User: A glycine sits exposed on one of this target's helices, leaving a spot with no side chain for a binder to cover. The target is a sensor histidine kinase from Francisella tularensis, possibly just one domain, and the binder is a nanobody.

Target sequence: LQKSMLSSVSHDLKTPLASILGALSSIKSYKDSFNPEQQVEILDLALTESKRLDSYIDNIIQMIKVDSGKLSLNIQNVNSNFFLT

Starting nanobody: QVQLQESGGGLVQAGGSLRLSCAASAANFIIVVMGWYRQAPGKERAAAAAAFASGLTIAADSVKGRFTISRDNAKNTVYLQMNSLKPEDTAVYYCAAIAASDDDFEYWGQGTQVTVSS

How do they meet?

Expert: All structures and binding effects here are computational predictions, not measurements. Numbering runs sequentially along each chain, without an antibody scheme. The nanobody's CDR1 and CDR3 loops cover the target helix from His11 to that glycine, Gly22, while CDR2 and the framework reach Ser29, Tyr30 and a second helix bearing Ile42 and Leu45. Mutations are always in the binder, and the residues they touch are the target's.

User: What happens with Phe105→Asn and Glu106→Trp in CDR3? Phe105 lies against Lys14, Leu17, Ala18 and Leu21, while Glu106 has no steady partner.

Expert: The variant ranks far worse, with no reliable pose. Losing the ring's contacts may hurt in this setting, but neither mutation can be blamed alone.

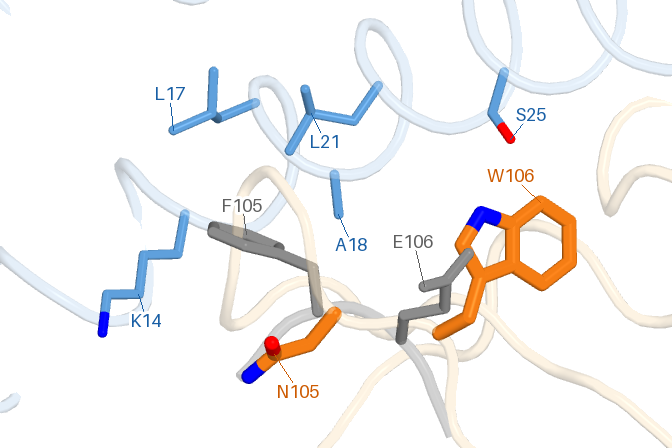
Phe105→Asn and Glu106→Trp laid onto the earlier pose near Lys14, Leu21 and Ser25, with old side chains gray, new ones orange and target residues blue. Each close-up shows one of several predicted models, with close polar atoms joined by dashes; some don't hold up in repeat predictions, and the text doesn't count them.

User: Back on the starting design, what about Val32→Gly, Val33→Gln, Ile98→Val and Phe105→Asn? Val32 touches Ala18 and Ser19, Val33 covers Gly22, and Ile98 meets Ala18 and Gly22.

Expert: This ranks better and becomes the best design so far. The pose shifts: Gly32 only grazes the helix, Gln33 and Val98 cover Gly22, and Val98 and Asn105 touch Leu21. The binder's Tyr37 moves from Ser29 to Tyr30. Smaller side chains may let the loops settle differently, though the credit belongs to the set.

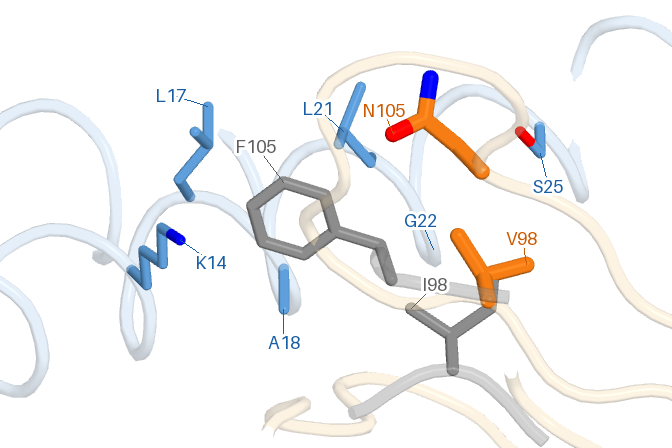
Ile98→Val and Phe105→Asn beside Ala18, Leu21 and Gly22.

User: From there, how do Ile30→Arg, Gln33→His, Ile58→Pro and Ala100→Tyr fare? Ile30 touches His11, Lys14 and Thr15; Gln33 covers Gly22; Ile58 meets Phe34, Gln38 and Ile42; and Ala100 meets Lys14, Leu17 and Ala18.

Expert: Predicted binding is much weaker. Tyr100 loses Lys14, but most contacts survive and Arg30 adds a hydrogen bond to His11, so the contacts don't explain the drop.

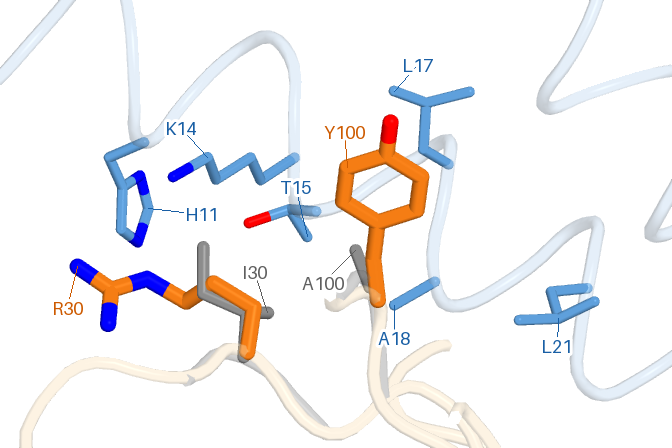
Ile30→Arg and Ala100→Tyr near His11, Lys14 and Leu17.

User: And Gly32→Val with Ala100→Ile? Gly32 skims Ala18 and Ser19, and Ala100 sits on Lys14, Leu17 and Ala18.

Expert: They come out far behind in the prediction, without a dependable pose. The starting design accommodated Val32, but the shifted arrangement may lack room for one or both branched side chains.

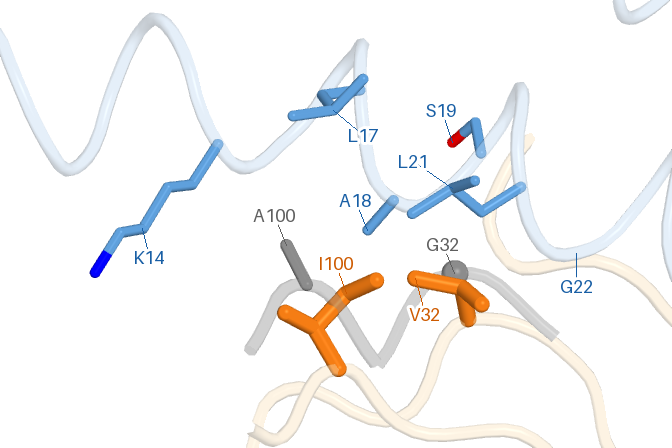
Ala100→Ile and Gly32→Val around Leu17, Ala18 and Ser19.

User: In CDR2, Phe52 rests on Ala23, Ile42 and Leu45, and Leu56 on Glu41 and Leu45. What do Phe52→Arg and Leu56→Lys do?

Expert: They are predicted to impair binding severely, and no clear pose emerges. Despite the acidic Glu41, this patch is largely nonpolar, so burying charges there is probably costly.

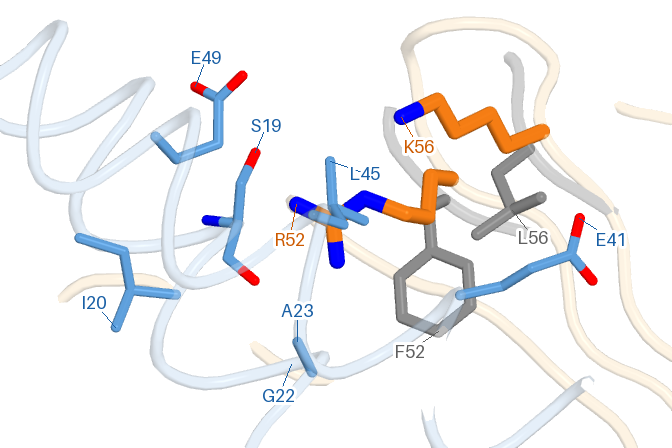
Phe52→Arg and Leu56→Lys laid onto the earlier pose by Ala23, Glu41 and Leu45.

User: What about Ile58→Leu, against Phe34, Gln38 and Ile42, with Ala100→Val, against Lys14, Leu17 and Ala18?

Expert: The ranking is about level, so neither is kept. Leu58 retains the same partners, and Val100 trades Lys14 for Leu21. Both positions seem to tolerate a modest aliphatic swap.

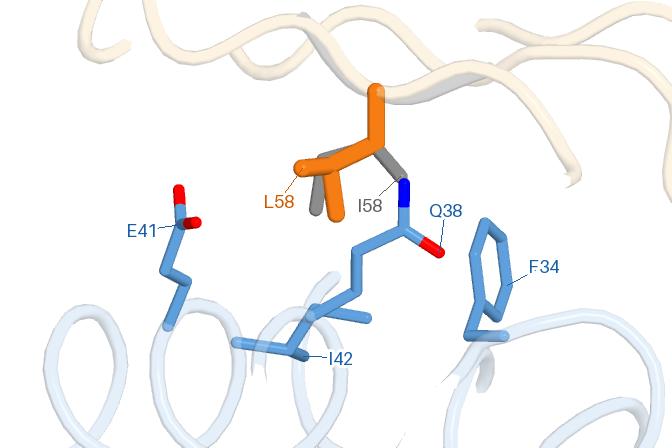
Ile58→Leu among Phe34, Gln38, Glu41 and Ile42.

User: Consider Gly32→Asp, Phe52→Leu, Ser54→Ala and Ala100→Tyr. Ser54 only brushes Leu45, and the others have the contacts already described.

Expert: That variant ranks far worse and has no trustworthy pose. A charge close to the helix or the loss of the Phe52 ring could contribute, as could the bulk of Tyr100.

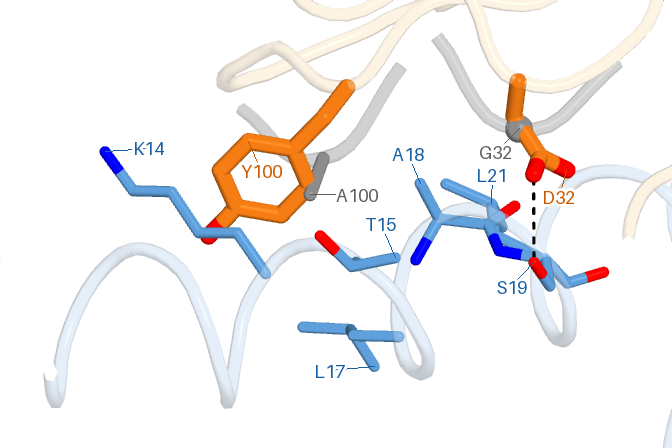
Ala100→Tyr and Gly32→Asp near Leu17, Ala18 and Ser19.

User: How does Ile30→Arg do with Gln33→Phe? The old residues touch His11, Lys14 and Thr15, and Gly22, respectively.

Expert: Predicted binding is weaker. Arg30 loses Lys14, Phe33 still covers Gly22, and Gly32 gains a backbone hydrogen bond to Ser19. The binder's Phe52 loses Ile42, perhaps nudged by the added bulk.

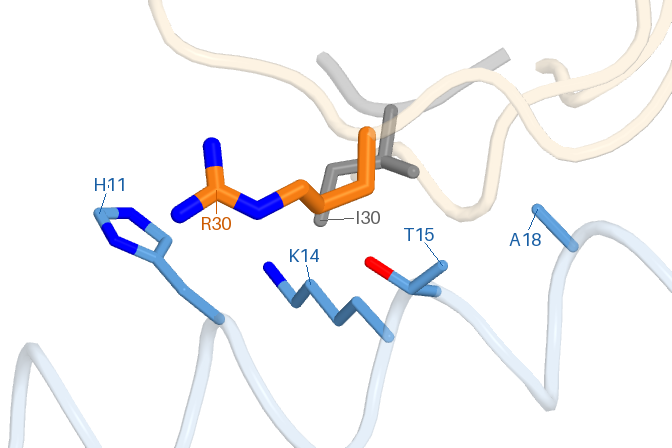
Ile30→Arg beside His11, Lys14, Thr15 and Ala18.

User: And the same Ile30→Arg paired with Asn105→Phe, where Asn105 touches Leu21?

Expert: The prediction hardly moves, and the pair is dropped. Phe105 touches only Leu21, without regaining its original reach, and Gln33 hydrogen-bonds to Ser26. Phe52 again loses Ile42, so that loss alone hardly explains the previous result. Phe33 looks the likelier culprit there.

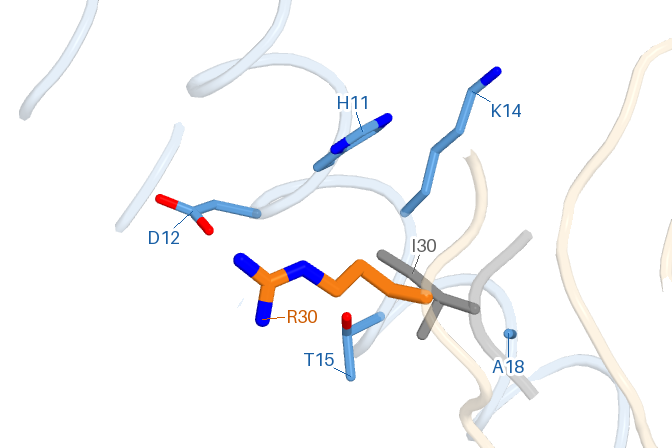
Ile30→Arg near His11, Asp12, Lys14 and Thr15.

User: What follows from Gly32→Leu, Phe52→Asn, Ile58→Val and Asn105→Ser? These positions face Ala18 and Ser19, the Leu45 patch, the Phe34 patch and Leu21, respectively.

Expert: The variant falls far behind in the prediction, with no settled pose. A small polar asparagine would cover Phe52's nonpolar patch poorly, though the other mutations could share the blame.

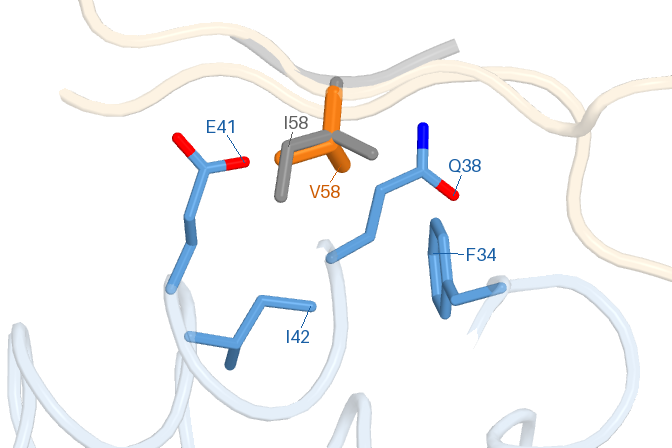
Ile58→Val laid onto the earlier pose by Phe34, Gln38 and Ile42.

User: Suppose Phe52→Ile comes with Leu56→Thr. Between them, the old residues cover Ala23, Glu41, Ile42 and Leu45.

Expert: It ranks far worse. Ile52 keeps only Leu45, which Thr56 scarcely reaches. Gln33 gains a hydrogen bond to Ser26, but the framework loses its bond to Ser33 and a contact with Tyr30. The shorter side chains apparently cannot bridge the two helices.

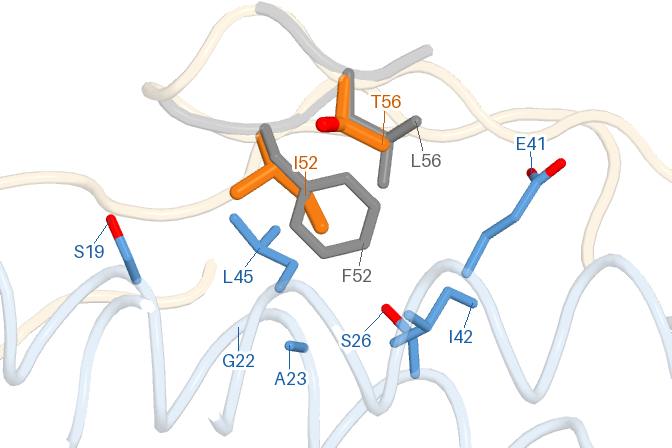
Phe52→Ile and Leu56→Thr near Ala23, Ile42 and Leu45.

User: What of Ser54→Tyr and Glu106→Trp? Ser54 is just within reach of Leu45, and Glu106 of Ser25.

Expert: They are predicted to improve binding, giving a new best design so far. Tyr54 lies against Glu49 and hydrogen-bonds to it and to the target's Arg52. Trp106 spreads over Ser25, Ser26, Ser29 and Tyr30. Gln33 and Phe52 also pick up Ser26, while Ala100 leaves Lys14 and Leu17. Both new rings plausibly fill unused surface. Asn105 and Trp106 fared badly together in the starting design, so context evidently matters.

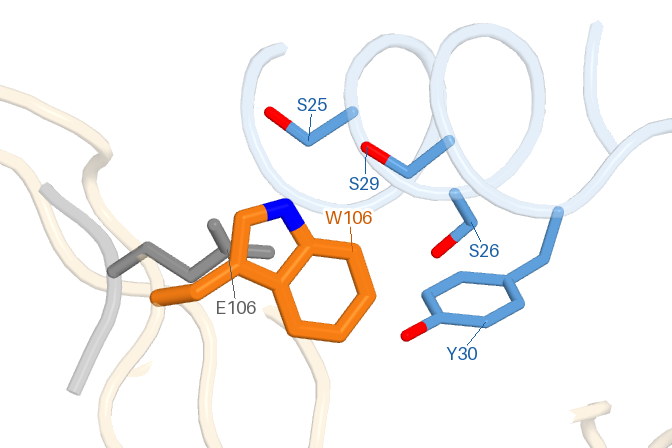
Glu106→Trp alongside Ser25, Ser26, Ser29 and Tyr30.

User: On that design, what about Gly32→Arg, Phe52→Tyr, Val98→Arg and Asn105→Tyr? Gly32 grazes Ala18, Ser19 and Gly22; Phe52 spans Gly22, Ala23, Ser26, Ile42 and Leu45; Val98 meets Leu21, Gly22 and Ser25; and Asn105 touches Leu21.

Expert: Predicted binding is far weaker, and the pose is unresolved. Every replacement is larger, and the arginines add charge, which probably overcrowds the close fit around Gly22.

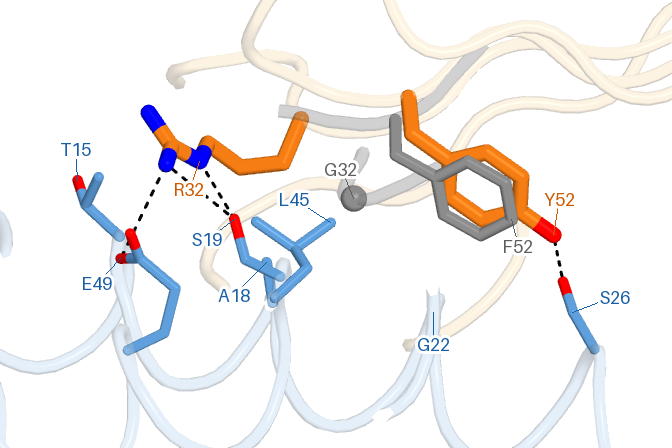
Phe52→Tyr and Gly32→Arg around Ser19, Gly22 and Leu45.

User: How about Ile30→Phe and Ala100→Gly? Ile30 contacts His11, Lys14, Thr15 and Ala18, while Ala100 now just skims Leu21.

Expert: The variant ranks about the same and isn't kept. Phe30 retains His11 and Lys14, and Gly100 still skims Leu21. Asn105 gains a hydrogen bond to Ser25 as Val98 loses Leu21 and Ser25. This edge of the interface seems forgiving.

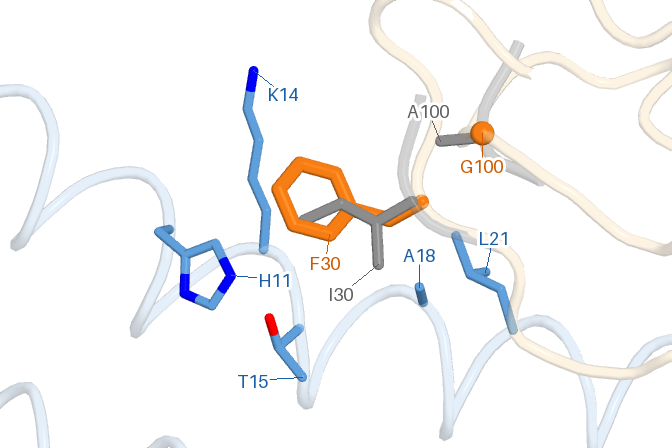
Ile30→Phe and Ala100→Gly near His11, Lys14 and Leu21.

User: And Ile31→Met with Phe52→Ile? Ile31 hardly reaches Ala18, and Phe52 bridges the helices.

Expert: This comes out far behind in the prediction, with no convincing pose. Isoleucine at 52 has now accompanied a large drop with different partners, suggesting that nonpolar character cannot substitute for the ring's reach.

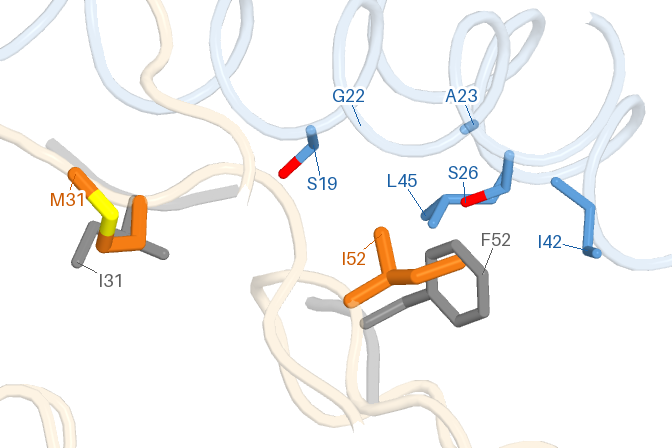
Phe52→Ile and Ile31→Met near Gly22, Ala23, Ile42 and Leu45.

User: What happens with Ile30→Arg and Trp106→Phe? Ile30 lies along the stretch from His11 to Ala18, and Trp106 covers Ser25, Ser26, Ser29 and Tyr30.

Expert: Predicted binding is essentially unchanged, so the best design so far stands. Arg30 holds Lys14 and Ala18, and Phe106 keeps all but Ser26. A smaller aromatic ring appears adequate there.

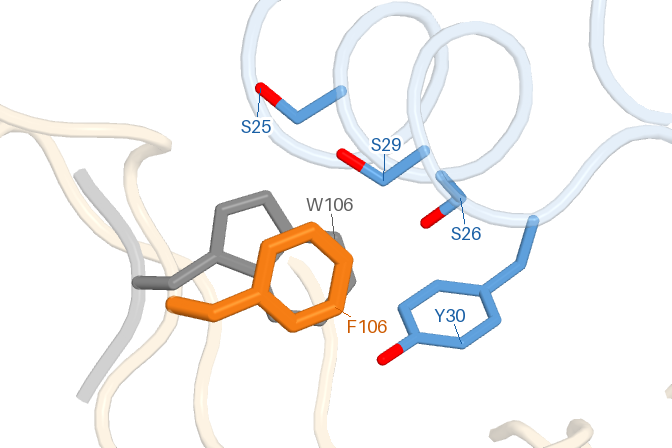
Trp106→Phe beside Ser25, Ser26, Ser29 and Tyr30.

User: What do Ala53→Leu and Ala100→Glu bring? Ala53 lightly touches Ser19 and Leu45, and Ala100 does likewise with Leu21.

Expert: They come out ahead in the prediction and join the best design so far. Leu53 rests against Ser19, while Glu100 only skims Leu21. Ile30 loses His11, and Val98 loses Ser25. Leucine filling a gap is the more visible explanation, but the mutations aren't separated.

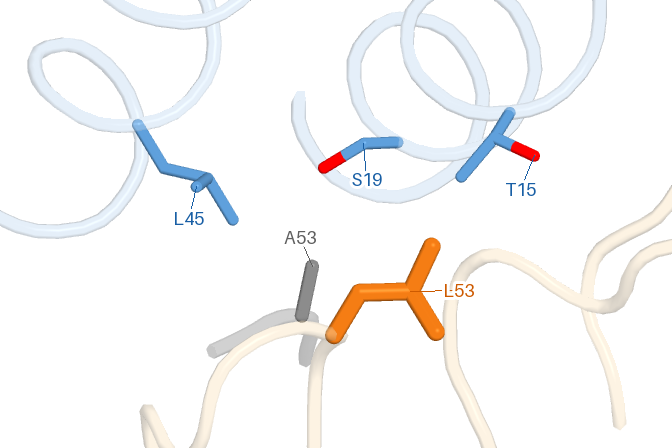
Ala53→Leu near Thr15, Ser19 and Leu45.

User: From there, how about Gly32→Phe and Tyr54→Phe? Gly32 grazes Ala18, Ser19 and Gly22, and Tyr54 both lies against and hydrogen-bonds to Glu49.

Expert: The variant ranks worse. Phe54 touches Thr15 and Glu49 but has no hydroxyl for the bond. Phe32 finds no steady partner, and Ile30 loses Lys14, Thr15 and Ala18. The missing bond or a displaced CDR1 could be responsible.

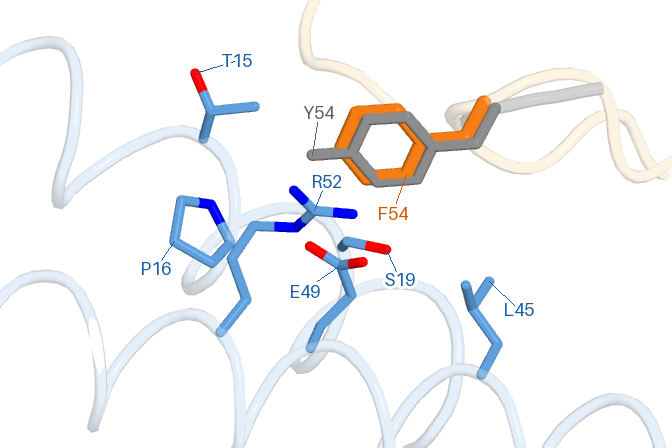
Tyr54→Phe among Thr15, Leu45, Glu49 and the target's Arg52.

User: And Phe52→Arg, Ile58→His, Glu100→Val and Trp106→Ser? Phe52 bridges the helices, Ile58 meets Phe34, Gln38 and Ile42, Glu100 skims Leu21, and Trp106 covers its patch with a hydrogen bond to Ser29.

Expert: They are predicted to impair binding greatly, leaving no credible pose. Replacing several well-packed hydrophobic side chains with polar ones probably removes too much of the interface.

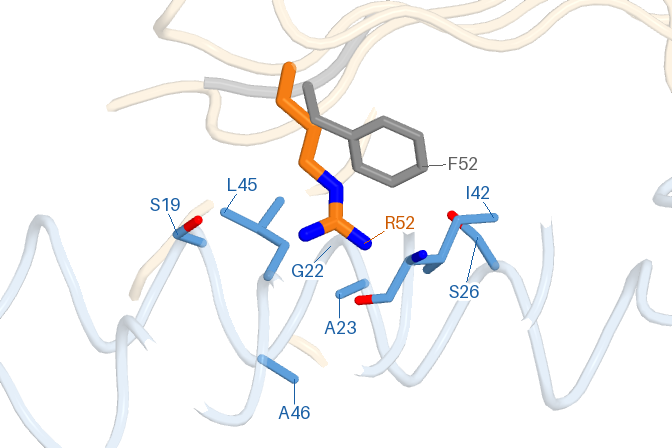
Phe52→Arg laid onto the earlier pose by Gly22, Ala23, Ile42 and Leu45.

User: Which design is best overall?

Expert: It carries Val32→Gly, Val33→Gln, Ala53→Leu, Ser54→Tyr, Ile98→Val, Ala100→Glu, Phe105→Asn and Glu106→Trp. It ranks far better than the start, and its interface is confidently predicted.

Final nanobody: QVQLQESGGGLVQAGGSLRLSCAASAANFIIGQMGWYRQAPGKERAAAAAAFLYGLTIAADSVKGRFTISRDNAKNTVYLQMNSLKPEDTAVYYCAAVAESDDDNWYWGQGTQVTVSS

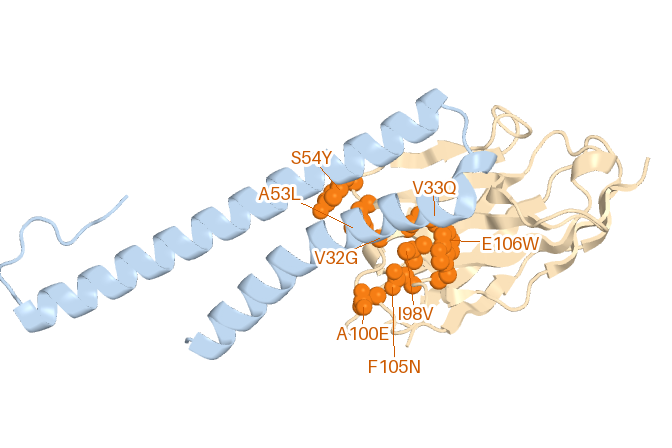
The whole final complex, with the target pale blue, the binder pale orange and side chains that differ from the start as orange spheres.

User: So what does this target want from a binder?

Expert: The predictions favor phenylalanine at binder position 52, bridging the target's Gly22, Ala23 and Ser26 to Ile42 and Leu45. Every variant replacing it ranks far worse, although each carries other mutations. Around it, they favor aliphatic side chains: Leu53 on Ser19, Leu56 on Leu45, and isoleucine or leucine at 58 against Phe34, Gln38 and Ile42.

Toward the edges, they favor Tyr54, whose hydroxyl bonds to Glu49, and an aromatic residue at 106 over Ser25, Ser29 and Tyr30. The framework supports this, with the binder's Tyr37, Arg45 and Trp108 all meeting the target's Tyr30.

Near Gly22, the favored combination is the binder's Gly32, Val98 and Gln33, which hydrogen-bonds to Ser26. Binder positions 30 and 100 are more permissive, though variants with tyrosine or isoleucine at 100 rank far worse. The predictions argue against adding bulk at 32, placing rings at 33, and putting charged or shortened side chains on the nonpolar patch between the helices.